Client: The target is bacterial pyridoxine/pyridoxamine 5'-phosphate oxidase.

Target sequence: MASQRPDMPPFGEADLLDDPVELFGRWYELARERTPLPEAVCLATVGAGGMPDVRMVLLKGFDARGFRFFTGEGSAKGVQLARHPHAALVFYWRELDRQVRVRGAVERVPGEEADEYFAARPRESKIGAWSSPQSRPLRDRADLDARVAEIEDRFAEGGPIPRPPHWGGYRVVPESIEFWQGQVGRLHDRLRYSREGSTGPWSRERLGP

Starting binder: RDYYDYIEDVYYYFMDYDPRYEVEDIYLFRYGDSYLFSVYYRYNGGFRDVNRIFIDPYGDVYLSDSDDFFFYNRKFERR

Co-folded model of the target and the binder:
Amino acid sequence: MASQRPDMPPFGEADLLDDPVELFGRWYELARERTPLPEAVCLATVGAGGMPDVRMVLLKGFDARGFRFFTGEGSAKGVQLARHPHAALVFYWRELDRQVRVRGAVERVPGEEADEYFAARPRESKIGAWSSPQSRPLRDRADLDARVAEIEDRFAEGGPIPRPPHWGGYRVVPESIEFWQGQVGRLHDRLRYSREGSTGPWSRERLGP
Amino acid sequence: RDYYDYIEDVYYYFMDYDPRYEVEDIYLFRYGDSYLFSVYYRYNGGFRDVNRIFIDPYGDVYLSDSDDFFFYNRKFERR
């Protein structure tokens, strides 16, 4: 009890909600206010031969169905998820001494949903998505510049820019969500929700620091 | 300069860009004489997302969209 951070709201079993995604939402609202890039999240995937692979992605929405991000299908993560559709996520909010870890199966976001999200992107982001060489090496910077110029010229009229066919959404469907709060004296709070598959009831437990 | 000197510029970047952006929240992060604004919005009554505006110590304005890990990617110059 004396180990609670004095500059943070208290966090313990009494603060847990029945739905861990709702609890994540409350943590995320505070993170938006306190850290400059709360949507940055490390995505872990399984590569060839069971080799783990990781990189940063940006969280692009969440709800009861899971945690969503968008990327090119030909990227390393896209290829790995096509072959092994399971992932882990970890959020780290340094300013709050908080982490959230998510594990689960990965589903593709329907094309209509991806189209709707893409339509909301700024123009420069849309041009970038179209200009990406997706798994193709570039010869040099001039090759990249020519790509960008070609895409800009293609869409010079200022009309709608459609989603590229190789760009899509993924959703991590949570089977486990762990909330970690740093506390004075290294007696950190670790509270984990688990369920079997994607549809069972959530159980919860405290873990040792 | 301070937050209030730049608030009009923040709204200008969104009001001129695409009127379907509905600004919901703006959060300020100060790094010495630099400012970072996280501008959370709802697009056309639908998705929520964030774009960022960075102002360096010399008052130069940089824009960063929601697909970027960097707080600047394009210098903005007023018309």

Consultant: All structures and outcomes here are model predictions, untested by experiment.

Client: The first step makes Y17N, Y27F and F47Y in the binder. Tyr17 has no steady contact, Tyr27 rests on target Arg32 and Glu33, and loop residue Phe47 on target Glu116 and Tyr117.

Consultant: The modelled interaction gets stronger, and this becomes the running best. Asn17 stays free and Phe27 keeps the same partners. Tyr47 moves onto target Gly61 and Arg68 and hydrogen-bonds to Asp63. Its hydroxyl may explain the gain, though no substitution is isolated.

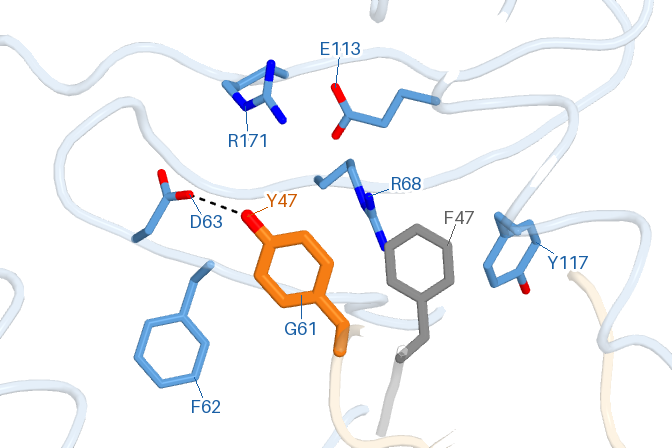
F47Y is shown near target Gly61, Asp63 and Arg68, with the old side chain gray, the new one orange and target residues blue. Each close-up shows one of several predicted models, with close polar atoms joined by dashes; the text counts only contacts that most of the models share.

Client: What about P19D, Y21F and R78A? Only Tyr21 has a steady contact, a hydrogen bond to the backbone of target Ala120.

Consultant: Predicted binding is essentially unchanged, so none carries forward. Phe21 packs against Ala120 instead, suggesting that the hydrogen bond is dispensable.

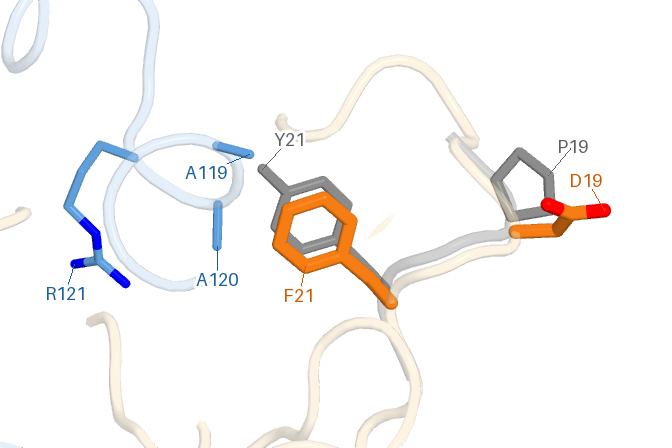
Y21F and P19D are shown with target Ala119, Ala120 and Arg121.

Client: Next come F27R, F29R and R52S. The two phenylalanines, on the first strand, cover target Arg32 through Pro36. Arg52 pairs with target Glu39, hydrogen-bonds to the Pro36 backbone and touches Leu37.

Consultant: This design is far less likely to bind, by the model, and has no reliable placement. Putting charges in place of both rings while removing a salt bridge probably dismantles this side of the interface.

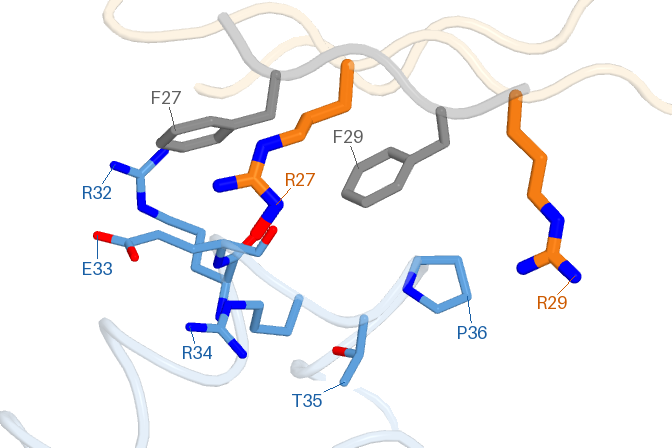
F29R and F27R are shown with target Arg32 through Pro36.

Client: And R52E, Y72W and R74K? Arg52 holds target Glu39, Tyr72 lies on target Ser125 and Gly128, and Arg74 grazes target Glu124.

Consultant: The calculation disfavors them. Lys74 gains a salt bridge to Glu124, but Trp72 only brushes Ser125, and Glu52 sits near the like-charged Glu39. Repulsion and lost packing plausibly outweigh the new pairing.

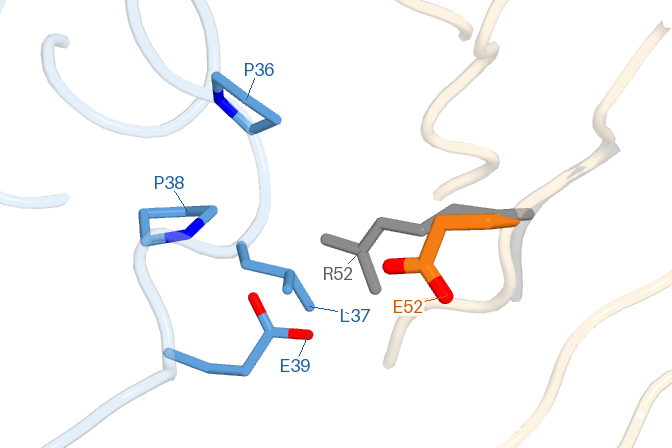
R52E is shown with target Pro36, Leu37, Pro38 and Glu39.

Client: How about R48S, F71H and R74F? Loop residue Arg48 pairs with target Glu29 but also lies against the positive Arg32. Phe71 has no steady contact here, and Arg74 skims target Glu124.

Consultant: The modelled interaction stays about level, and the running best stands. Ser48 and His71 make no lasting contact, while Phe74 settles on target Pro122 and Glu124. Arg48 may be expendable because its attraction and repulsion partly cancel.

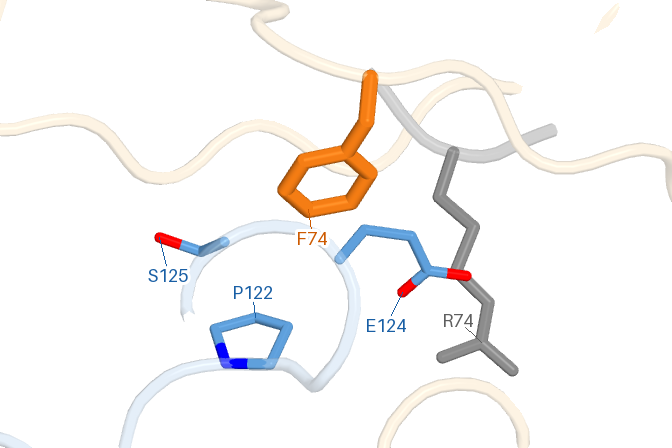
R74F is shown with target Pro122, Glu124 and Ser125, the old binder laid onto the new pose.

Client: Take F27Y, F29L and R48Q. Phe27 sits on target Arg32 and Glu33, Phe29 spans target Glu33 through Pro36, and Arg48 pairs with target Glu29.

Consultant: That is expected to be a weaker binder. Tyr27 keeps its partners and Gln48 hydrogen-bonds to target Arg32, but Leu29 reaches only Pro36. Losing the broad ring over the end of this target helix is a likely cause.

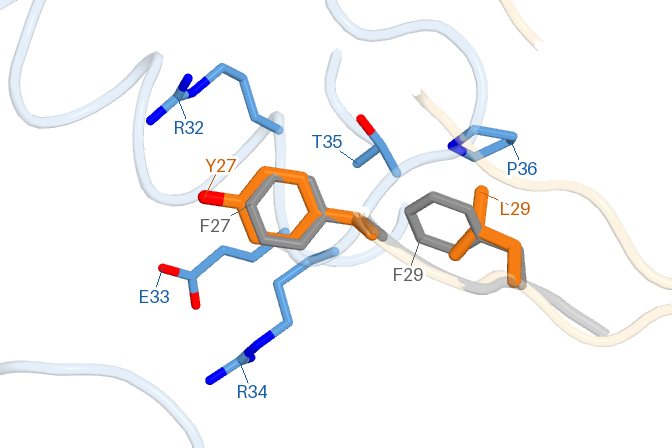
F29L and F27Y are shown with target Arg32 through Pro36.

Client: What of R48A, D49I and R74N? Arg48 pairs with target Glu29, Asp49 on the third strand with target Lys60, and Arg74 just reaches target Glu124.

Consultant: The modelled interaction gets much weaker. Ala48 and Asn74 hold nothing, and Ile49 only grazes target Ala120. Both arginines were replaced earlier without a net cost, so suspicion falls on the missing carboxylate beside Lys60.

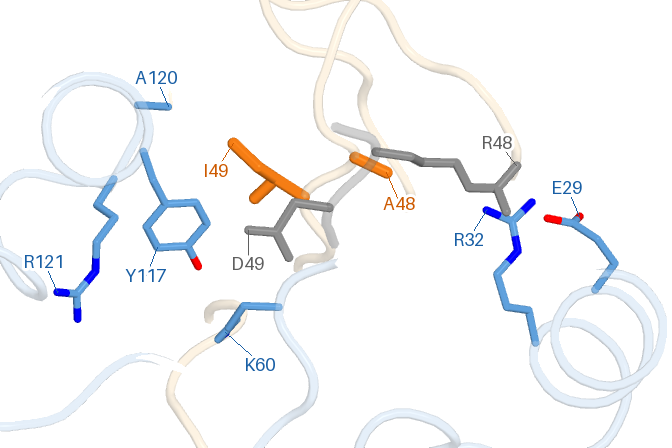
D49I and R48A are shown with target Glu29, Arg32, Lys60 and Ala120.

Client: Consider R48Y, R52A and D67E. The arginines pair with target Glu29 and Glu39, respectively. Asp67, on the fourth strand, lightly touches target Leu58, Tyr117, Ser125 and Trp167.

Consultant: These are computed to be strongly unfavorable, and the binder shifts. Tyr48 hydrogen-bonds to target Arg32, Glu67 meets target Thr71, and Ala52 retains only target Leu37. Losing Arg52's polar contacts may matter, but the movement blurs the cause.

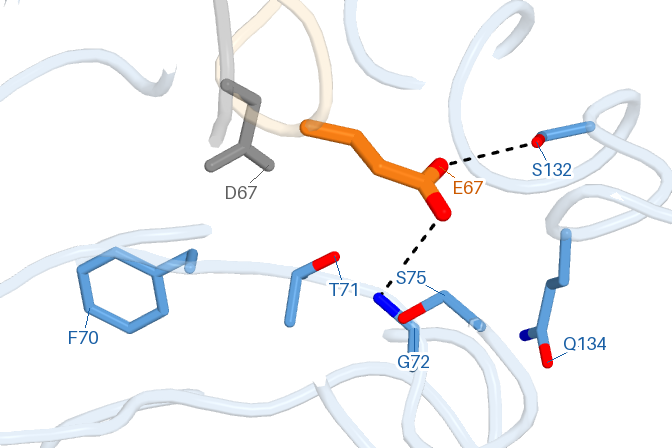
D67E is shown with target Phe70, Thr71 and Gly72, the old binder laid onto the new pose.

Client: Then R52L, D67N and R74H? Arg52 grips target Pro36 through Glu39, while Asp67 and Arg74 make only glancing contacts.

Consultant: The calculation heavily disfavors this set. Asn67 remains loosely engaged and His74 has no steady partner. Leu52 touches target Leu37 but cannot bond to the Pro36 backbone or pair with Glu39, so hydrophobic contact alone seems insufficient there.

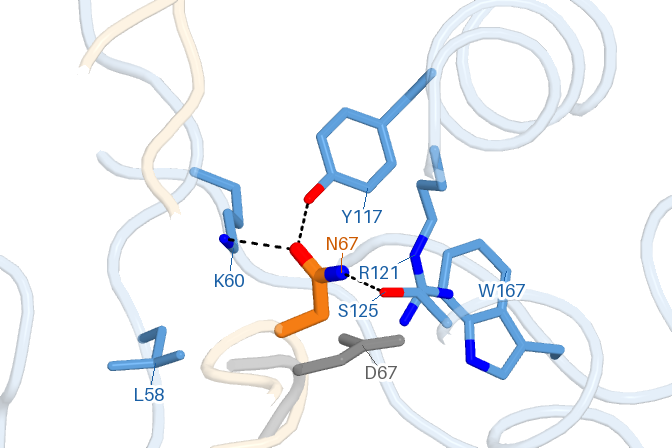
D67N is shown with target Leu58, Lys60, Tyr117 and Trp167.

Client: What happens with Y21K, Y47R and D68E? Tyr21 bonds to the backbone of target Ala120, Tyr47 to target Asp63, and loop residue Asp68 to target Thr71 and Lys77.

Consultant: Binding becomes less likely, by the model. Lys21 makes only faint contact, and Glu68 keeps Thr71 but loses Lys77. Arg47 pairs with Asp63, yet lands among target Arg65, Arg68 and Arg171, whose repulsion probably offsets that benefit.

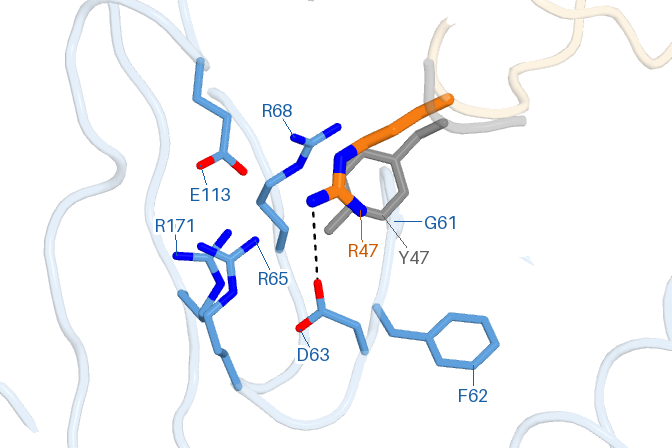
Y47R is shown with target Asp63, Arg65, Arg68 and Arg171.

Client: And Y40L, Y47F and R52Q? Tyr40, on the second strand, leans on target Arg32, while Tyr47 bonds to target Asp63 and Arg52 pairs with target Glu39.

Consultant: A far weaker binder is expected, with no dependable pose. A ring, a hydroxyl and a charge disappear together, so their individual costs cannot be separated.

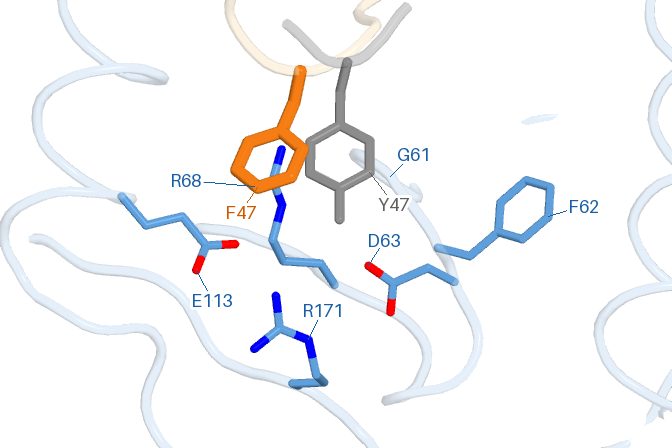
Y47F is shown with target Gly61, Asp63 and Arg68, the variant laid onto the earlier design's pose.

Client: Now Y21F, R30E and D67H. Tyr21 bonds to the backbone of target Ala120, Arg30 has no steady contact, and Asp67 skims target Leu58, Tyr117, Ser125 and Trp167.

Consultant: The calculation favors this design, making it the running best. Phe21 rests on Ala120 and Glu30 stays free. His67 hydrogen-bonds to the Ser125 backbone and packs against target Ala129 and Trp167. Elsewhere, binder Asn44 gains a bond to target Glu116, and Tyr47 to target Arg171. Since Y21F appeared in a neutral step, histidine's polar ring is the likeliest contributor, though it is never tried alone.

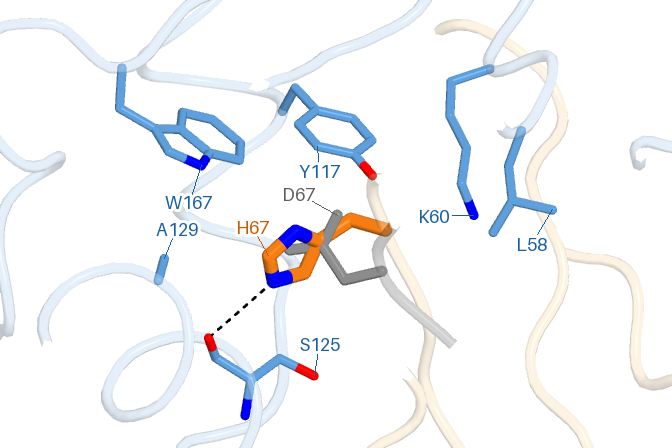
D67H is shown with target Ser125, Ala129 and Trp167.

Client: From there, what about F29M, R48N and D49I? Phe29 covers target Glu33 through Pro36, Arg48 pairs with target Glu29, and Asp49 now bridges target Lys60 and Arg121.

Consultant: They are computed to be very unfavorable, leaving the placement uncertain. Methionine lacks the flat ring, and isoleucine cannot balance those positive charges. Both may contribute, consistent with earlier losses involving these positions.

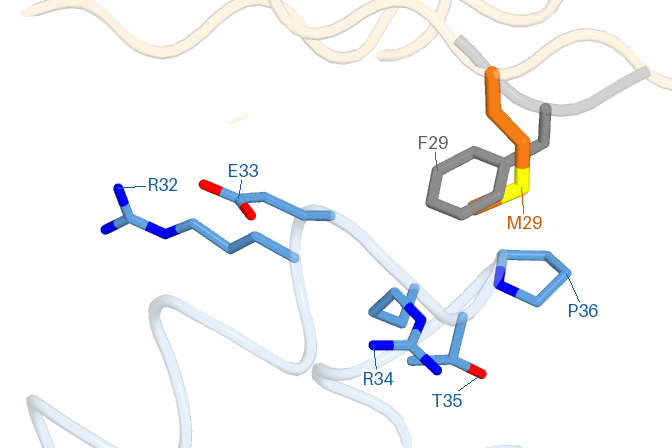
F29M is shown with target Arg32 through Pro36.

Client: How do F27Y, F29Y and R52G fare? The rings lie along target Arg32 through Pro36, and Arg52 holds target Glu39 and the Pro36 backbone.

Consultant: By the model, binding is much less likely, and no convincing pose emerges. Both rings survive and the starting design already had Tyr27, so deleting the Arg52 side chain is the main suspect. The added hydroxyl at 29 could also hurt.

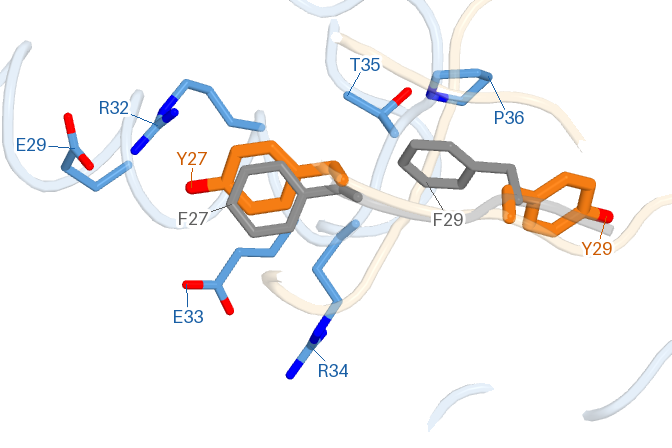
F29Y and F27Y are shown with target Arg32 through Pro36, the variant laid onto the earlier design's pose.

Client: Take L63P, D65S and D68E. On the fourth strand, Leu63 touches target Pro122, and Asp65 bonds to target Arg121 and Ser125. Asp68 holds target Thr71 and Lys77.

Consultant: The modelled interaction weakens sharply and the binder moves. Pro63 and Ser65 lose contact, while Glu68 switches to target Lys60 and Arg121. Proline may distort the strand, and serine cannot replace the salt bridge.

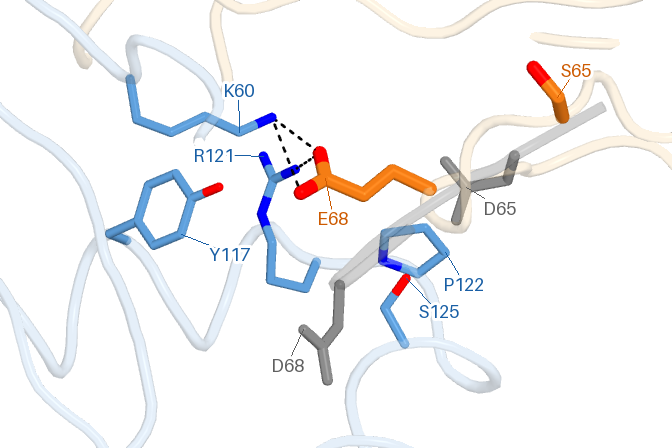
D68E and D65S are shown with target Lys60, Arg121, Pro122 and Ser125, the old binder laid onto the new pose.

Client: And D49E, R52N and Y72W? Asp49 bridges target Lys60 and Arg121, Arg52 pairs with target Glu39, and Tyr72 lies on target Glu124, Ser125 and Gly128.

Consultant: This is expected to bind far more weakly, with no trustworthy placement. Glu49 keeps the charge but may be too long. However, Arg52 is lost too, and Trp72 featured in an earlier loss, so the cause stays open.

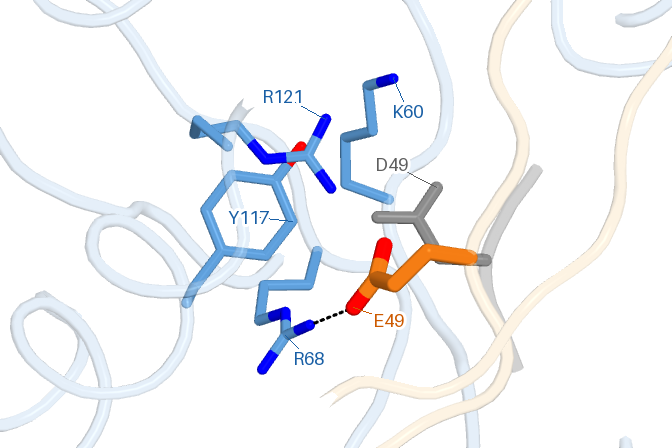
D49E is shown with target Lys60, Arg68, Tyr117 and Arg121.

Client: Which design is best overall, and what does this target want?

Consultant: The best carries Y17N, Y27F and F47Y, followed by Y21F, R30E and D67H. It has a confidently modelled interface and is expected to be a far stronger binder than the start.

Its sequence: RDYYDYIEDVYYYFMDNDPRFEVEDIFLFEYGDSYLFSVYYRYNGGYRDVNRIFIDPYGDVYLSDSHDFFFYNRKFERR

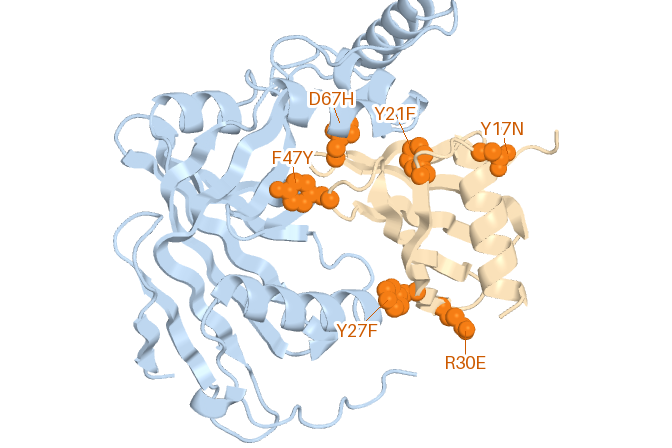
The final complex is shown with the target pale blue, the binder pale orange and side chains that differ from the start as orange spheres.

Consultant: The predictions favor aromatic rings at binder positions 27 and 29 over target Arg32 through Pro36, tyrosine at 47 by target Asp63, and histidine at 67 by target Ser125 and Trp167. They favor arginine at 52 for target Glu39 and the Pro36 backbone; every step replacing it fares worse. Aspartates suit 49, 65 and 68, facing target Lys60, Arg121 and Lys77. Binder Phe69, on the hydrophobic patch around target Val57, and Tyr72 add packing, although Phe69 is never varied.

Binder positions 48 and 74 look more tolerant. Because substitutions come in groups, these preferences are inferences, but the predictions argue against removing the ring at 29, putting positive charge at 47 or proline at 63, and lengthening or neutralizing those aspartates.